Q: The target is ribosomal RNA small subunit methyltransferase G from a Gammaproteobacteria bacterium.

Target sequence: MRARTQEKLLSLGLSHAQCDVLDDYLSLVRRWNEACGLVSRRDVGRLEERHLLDSMSFLSMLDGRPRLLDIGSGGGFPGMVLALGCPEMDVVLVERSQKKARFLQQVVYELGIARVEVVAQDIRSYEPENLFGTVTARAVTNPINAWSLARPFLNRGGRFLLQTSKPISNPLDDSELCETRPGIVGWISAFEPKNPA

Starting nanobody, numbered sequentially like the target: QVQLVESGGGLVQSGDSLRLSCTASGRTSGIFYMGWYRQAPGKRRELVADINYFGNTYYADSVKGRFTISRDNTKDTVYLQMNSLKPEDTAVYYCNAQTLLPGTKYWGKGTQVTVSS

Predicted complex (target, then binder):
Amino acid sequence: MRARTQEKLLSLGLSHAQCDVLDDYLSLVRRWNEACGLVSRRDVGRLEERHLLDSMSFLSMLDGRPRLLDIGSGGGFPGMVLALGCPEMDVVLVERSQKKARFLQQVVYELGIARVEVVAQDIRSYEPENLFGTVTARAVTNPINAWSLARPFLNRGGRFLLQTSKPISNPLDDSELCETRPGIVGWISAFEPKNPA
Amino acid sequence: QVQLVESGGGLVQSGDSLRLSCTASGRTSGIFYMGWYRQAPGKRRELVADINYFGNTYYADSVKGRFTISRDNTKDTVYLQMNSLKPEDTAVYYCNAQTLLPGTKYWGKGTQVTVSS
């Protein structure tokens, strides 16, 4: 991990141990990327500035909620970064790609991550026993569809955190728009259901 | 605990410029977002502009192209450059800061901006 990036994370309140495990995770992303297509070739050289630091925007919006679902986790951004930033939070990573899901499972194994479950399924087939306080999604351009996918998984007072390429200024159907904040690549909007699932 | 102190407000004419500043003091480590909200009489507080630790910005549509937010992390200070001011920009402007973990929000006491026609 670059010294400049580590200084930023420490200044933001992450521990030295958390920075070390995040560096190990990024090393695994770099190693597996050619085989699994976790990020683009251009992005593999900028994992710290784009993917890691962008996930910090999600981290600021968790508000102490104990249980998170990350939809379409890919290489683990933001879901894996959030898990490593909040090691006492339970995290489920749902990823339909078998190659990417195997990568995420390998990360959990190699880094000894106790509170992360990887589910190699389409989100529409996923049936958890318990709902979530937080649901996250990235790189979705249709907020209405993203909300429809996330809403069934939210408990009372839960939040859907959606990253988009354009800012969202209005609530989605049957939701409240709580806030919209800048990320590195776009904007992250928080939605709460008016009626629980 | 974080304290936020705003400065630079005042009375100006329509079309004028003002620059607001806000400095955080106390336990300022971990501040991720800094920003400006405003509240006009009889209206609810609204977000004007926001900037994260990395310099990424958000602007309300009503101020886009006229206002510029910037941040100096070494001084824990955020600035709002307000150009082409209009009477509808008249409000108390509040500084806001939010930490990364646990996401605690802090507010300044506000500074009055009055734009006469």

A: All structures and binding outcomes here are computed by a model, not measured.

Q: The first round is Asn56→Gln in the binder's CDR2, where the asparagine rests against target Gly183 and Ile184. What happens?

A: Predicted binding is essentially unchanged, so the starting design remains the incumbent, the best so far. Glutamine touches the same loop residues, suggesting that its extra length adds little.

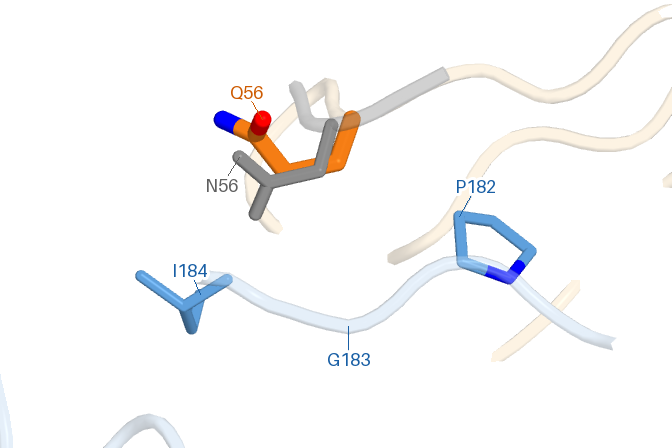
Asn56→Gln beside target Gly183 and Ile184, with the old side chain gray, the new one orange and target residues blue. Here and below, any dashes link polar atoms that lie close in one sampled model; the description keeps to bonds found in a majority of the models.

Q: What about Gly30→Val with Thr57→Glu? In CDR1, Gly30 makes a backbone-to-backbone hydrogen bond with target Ser11; in CDR2, Thr57 grazes target Pro182 and Trp187.

A: The pair underperforms badly in silico and is dropped. The model cannot place the binder reliably. Valine may restrict a backbone that needs glycine's freedom, but the glutamate could also be responsible.

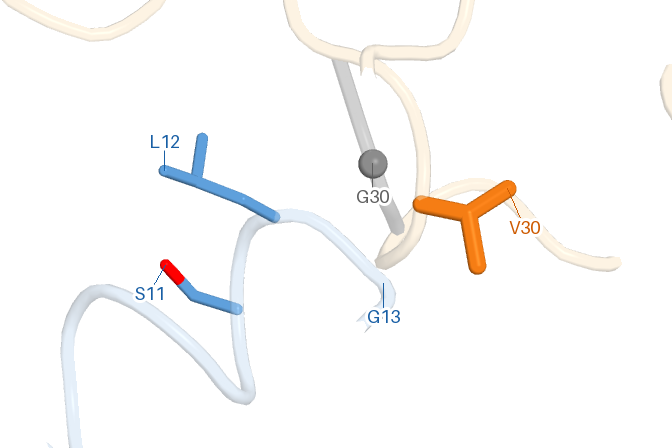
Gly30→Val near target Ser11, Leu12 and Gly13.

Q: Next, Asn56→Ile comes with Leu100→Ile. Asn56 lies on the target's 183–184 loop, and CDR3's Leu100 nestles among target Leu12, Met56, Leu59 and Ser60.

A: This variant is predicted to bind more weakly. Ile56 shifts to target Pro182, Ile100 loses target Met56, and binder Gly30 loses its hydrogen bond. Branching close to the backbone may fit poorly at either position.

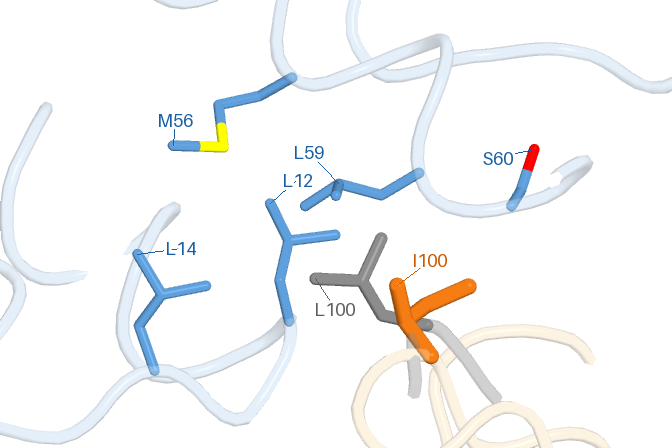
Leu100→Ile among target Leu12, Met56, Leu59 and Ser60.

Q: How does Tyr58→Ile fare? This CDR2 tyrosine contacts target Pro167, Pro182 and Trp187.

A: It outperforms the incumbent by a wide margin in silico and replaces it. Isoleucine gives up Pro167, keeps Pro182 and Trp187, and reaches target Thr180 and Arg181. Binder Asn96 also gains a hydrogen bond to Arg181. A compact hydrophobic side chain probably lets the binder settle better against this strand.

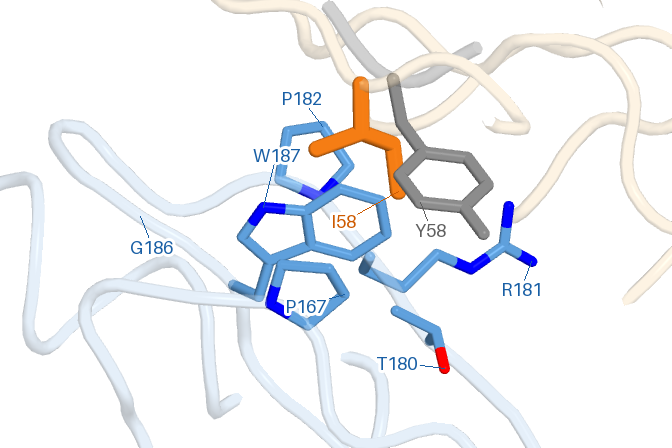
Tyr58→Ile with target Pro167, Thr180, Arg181, Pro182 and Trp187.

Q: And Tyr33→Asp in CDR1? The tyrosine hydrogen-bonds to the backbone of target Ser57 and lies against target Ser60, Arg181 and Pro182.

A: Predicted binding weakens, and Tyr33 stays. Aspartate touches only Arg181, without a salt bridge. It seems too short to span the target's helix and strand as the tyrosine does.

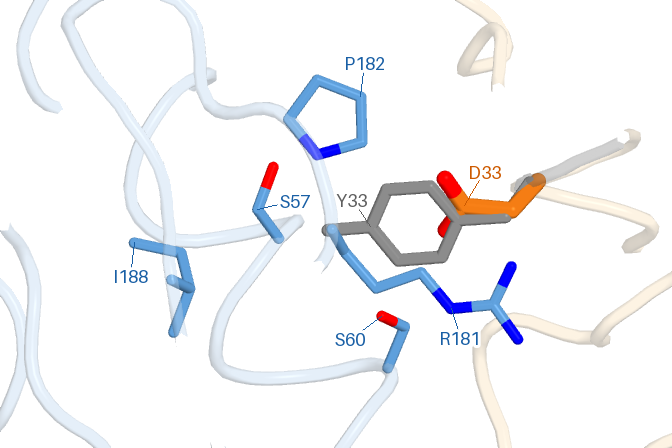
Tyr33→Asp near target Ser57, Ser60, Arg181 and Pro182.

Q: What of Tyr53→Asp? This CDR2 ring covers target Lys8 and Leu12, and the residue hydrogen-bonds to target Ser11.

A: The substitution underperforms in silico. Aspartate forms a salt bridge with Lys8 but loses Leu12 and Ser11. An exposed charge pair apparently cannot make up for the ring's coverage of this helix.

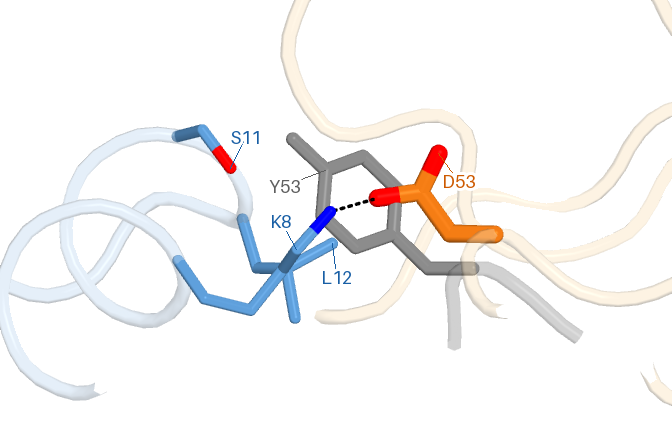
Tyr53→Asp beside target Lys8, Ser11 and Leu12.

Q: Asn96, at the base of CDR3, hydrogen-bonds to target Arg181. What does Asn96→Tyr do?

A: The variant is predicted to bind much more weakly. Tyrosine only brushes Arg181, and binder Asp50 and Asn52 lose their packing against target Pro182. The bulky ring probably disturbs the polar arrangement around the arginine.

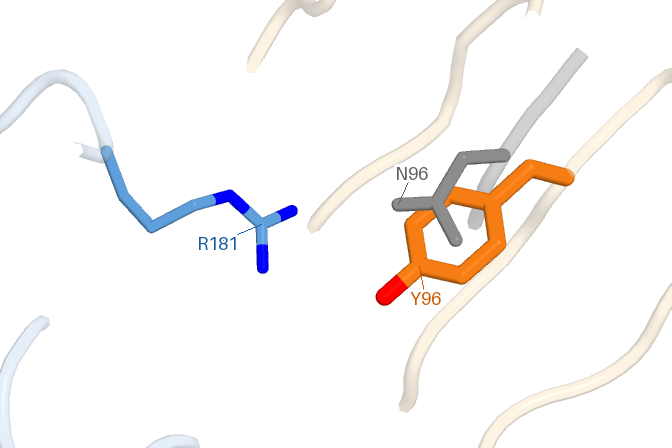
Asn96→Tyr next to target Arg181.

Q: Now Phe32→Tyr, in CDR1, where the phenylalanine sits against target Leu12 and Ser57?

A: It is predicted to bind more tightly and becomes the incumbent. Tyrosine keeps both contacts and adds a hydrogen bond to Ser57, while binder Asn52 gains one to the backbone of target Gly183. The hydroxyl likely helps by finding a polar partner without sacrificing ring packing.

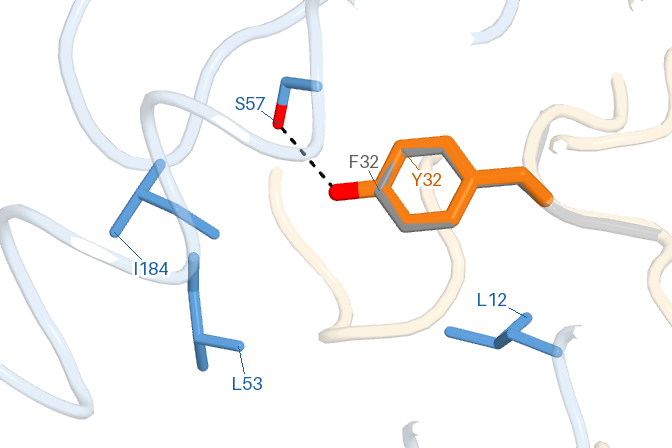
Phe32→Tyr with target Leu12, Leu53, Ser57 and Ile184.

Q: CDR2's Asn52 leans on target Pro182 and hydrogen-bonds to the backbone of both Pro182 and Gly183. How does Asn52→Gln compare?

A: It underperforms the incumbent in silico. Glutamine keeps the Gly183 bond but loses the one to Pro182. The shorter asparagine appears to hold its amide at a better distance from this loop.

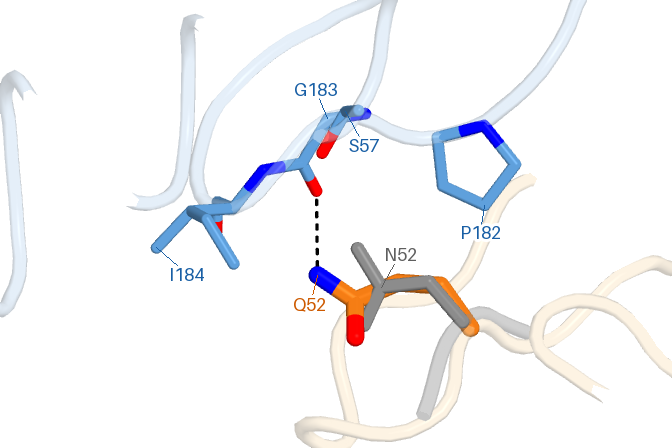
Asn52→Gln beside target Pro182, Gly183 and Ile184.

Q: What about Ile31→Leu, at a CDR1 position that only skims target Leu12?

A: The prediction hardly moves, and Ile31 is retained. Leucine is just as peripheral, so the difference in shape probably goes unnoticed by the target.

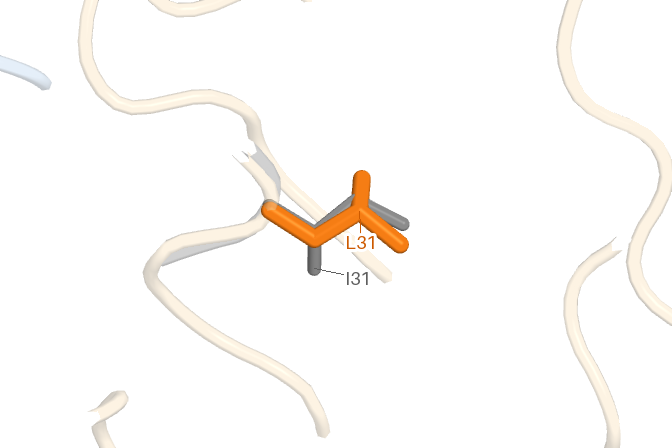
Ile31→Leu, with no target residue close enough to be drawn.

Q: Ser29→Thr arrives with Tyr53→Leu. CDR1's Ser29 has only glancing contact with target Ser11, while Tyr53 hydrogen-bonds to that serine and covers target Lys8 and Leu12.

A: Together they are predicted to weaken binding. Thr29 now rests on Ser11, and Leu53 keeps Lys8 and Leu12 but lacks the hydrogen bond. Losing tyrosine is a plausible cause, given the aspartate result, though threonine's share is unknown.

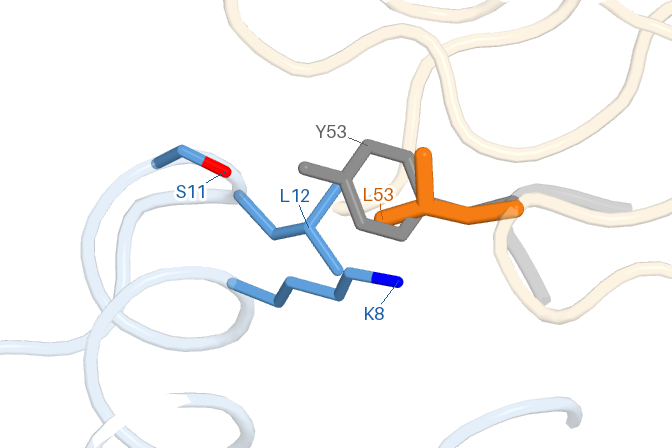
Tyr53→Leu beside target Lys8, Ser11 and Leu12.

Q: With Tyr32 in place, what does the reversion Ile58→Tyr do? The isoleucine contacts target Thr180, Arg181, Pro182 and Trp187.

A: In silico, it underperforms by a large margin. Tyrosine regains target Pro167 but leaves Thr180 and Arg181, and binder Asn96 loses its bond to Arg181. This mirrors the earlier round, supporting the idea that the compact residue seats the binder better.

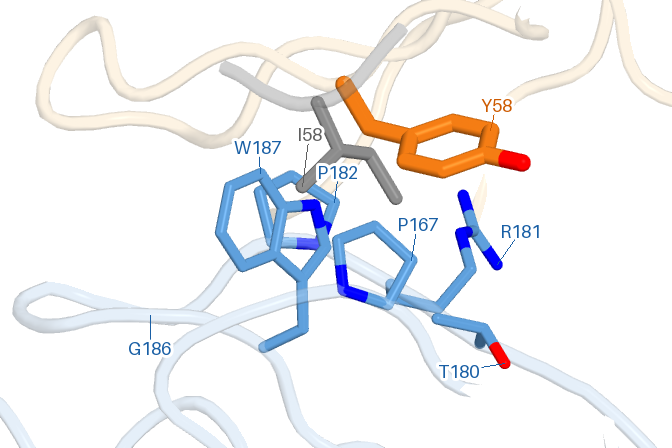
Ile58→Tyr with target Pro167, Thr180, Arg181, Pro182 and Trp187.

Q: And Ile58→Tyr combined with Tyr53→Phe? Ile58 lies on target residues 180–182 and Trp187; Tyr53 contacts target Lys8, Ser11 and Leu12.

A: Predicted binding is again far weaker than the incumbent's. Tyr58 shifts as before, and Phe53 keeps its packing without the Ser11 hydrogen bond. The reversion alone causes a large drop, so this says little about the missing hydroxyl.

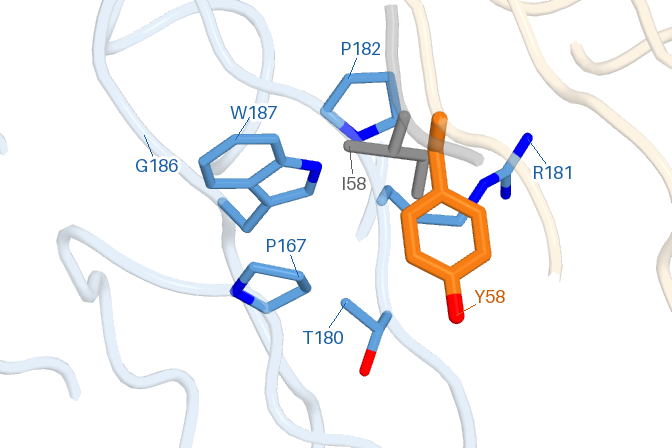
Ile58→Tyr, from the paired substitution, near target Pro167, Pro182 and Trp187.

Q: How about Thr57→Ala with Gln98→Val? Thr57 grazes target Pro182. CDR3's Gln98 packs against target Ser60 and Arg181, hydrogen-bonding to the serine's backbone and to the arginine.

A: The pair outperforms the incumbent in silico, and both substitutions carry forward. Ala57 remains marginal, and Val98 makes only faint contact, with neither hydrogen bond. The contacts do not explain the gain, and neither substitution can be credited alone.

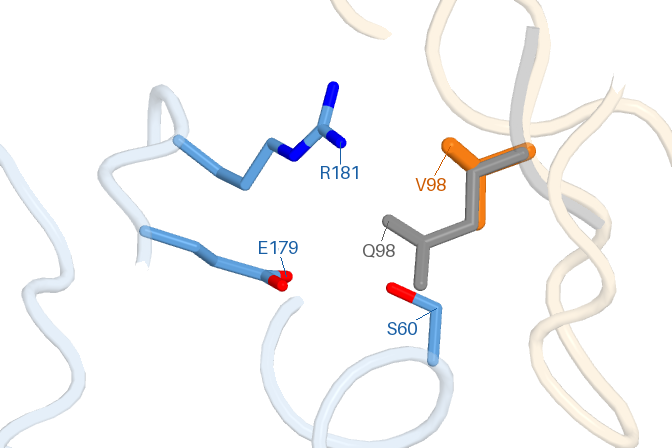
Gln98→Val near target Ser60, Glu179 and Arg181.

Q: Next is Tyr33→Arg with Phe54→Leu. Tyr33 bonds to the backbone of target Ser57 and Pro182 and contacts target Ser60 and Arg181. CDR2's Phe54 sits among target Lys8, Leu12, Leu53 and Ile184.

A: This design is predicted to bind far more weakly, with no dependable docking arrangement. Arg33 could be repelled by Arg181, and leucine may underfill the hydrophobic site, but their effects cannot be separated.

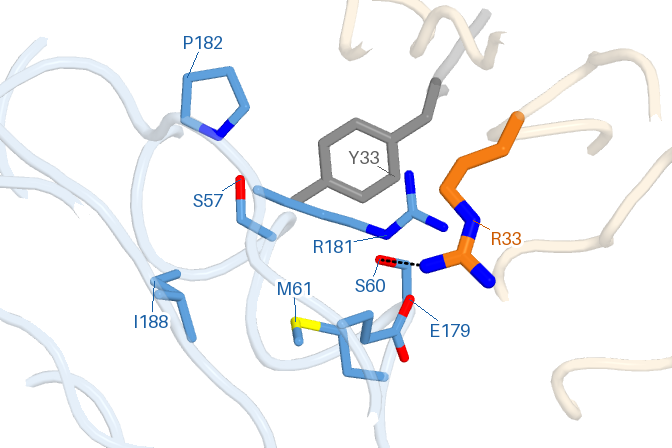
Tyr33→Arg near target Ser57, Ser60, Arg181 and Pro182.

Q: What does Leu100→Phe bring? The leucine touches target Leu12 and Leu59 and shares a backbone hydrogen bond with target Ser60.

A: It underperforms sharply in silico. Phenylalanine keeps those contacts and adds target Leu14, Met56 and Ile184, but binder Tyr32 loses target Ser57, and Gly30 loses its bond to target Ser11. The larger ring seems to make room by displacing CDR1.

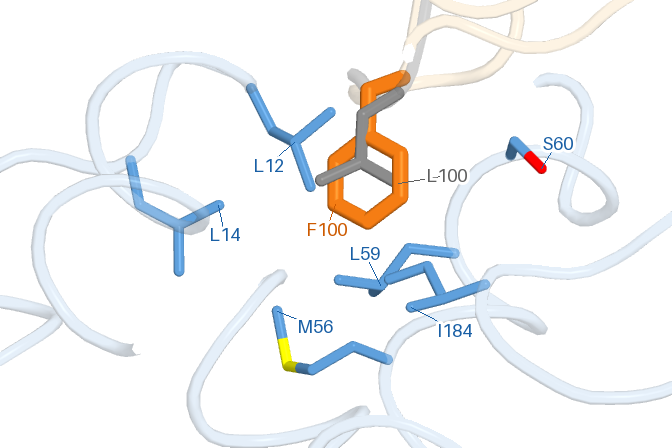
Leu100→Phe among target Leu12, Leu14, Met56, Leu59 and Ile184.

Q: And Gly30→Leu with Leu101→Phe? Gly30 has its backbone bond to target Ser11, and CDR3's Leu101 rests on target Leu59.

A: Weaker binding is predicted, so the incumbent stands. Leu30 trades the bond for contact with target Leu12, and Phe101 moves from Leu59 to target Cys86. Either could be costly; both variants lacking Gly30 fare worse, but each carries another substitution.

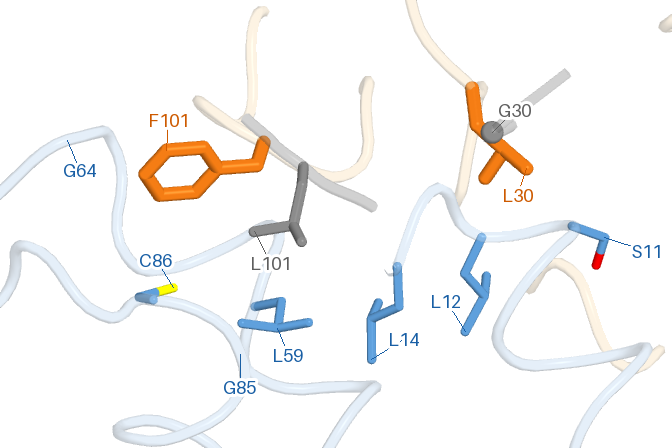
Gly30→Leu and Leu101→Phe with target Ser11, Leu12, Leu59 and Cys86.

Q: Which design is best overall?

A: The one carrying Phe32→Tyr, Thr57→Ala, Tyr58→Ile and Gln98→Val. It is predicted to bind much more tightly than the starting nanobody, with a confidently modelled interface.

Its sequence: QVQLVESGGGLVQSGDSLRLSCTASGRTSGIYYMGWYRQAPGKRRELVADINYFGNAIYADSVKGRFTISRDNTKDTVYLQMNSLKPEDTAVYYCNAVTLLPGTKYWGKGTQVTVSS

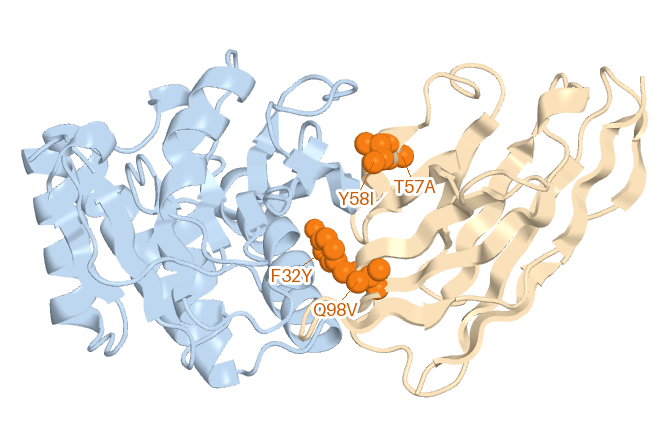
The final complex, with the target pale blue, the binder pale orange and side chains that differ from the start as orange spheres.

Q: What does this target want from a binder?

A: On the target's helices, the predictions favor aromatic rings and moderately sized hydrophobic residues. Binder Tyr32, Tyr53, Phe54 and Leu100 surround target Leu12, with the tyrosines also hydrogen-bonding to target Ser57 and Ser11. Binder Gly30 offers Ser11 a backbone bond, and Leu101 covers target Leu59.

Along the target's 180–187 stretch, they favor compact, hydrophobic Ile58, the clearest single gain, with short amides at binder positions 52 and 96 for the loop backbone and target Arg181. Binder Tyr33 links the two regions. Binder Asp50 and Lys105 form salt bridges with target Arg181 and Glu179, though neither is varied here.

Conservative swaps at binder positions 31 and 56 appear neutral, and Ala57 with Val98 is favored as a pair. The predictions argue against aromatic bulk at 58, 96 or 100, aspartate at 33 or 53, a longer amide at 52 and, less certainly, replacing Gly30. They also disfavor extra contacts that come at the expense of neighboring hydrogen bonds.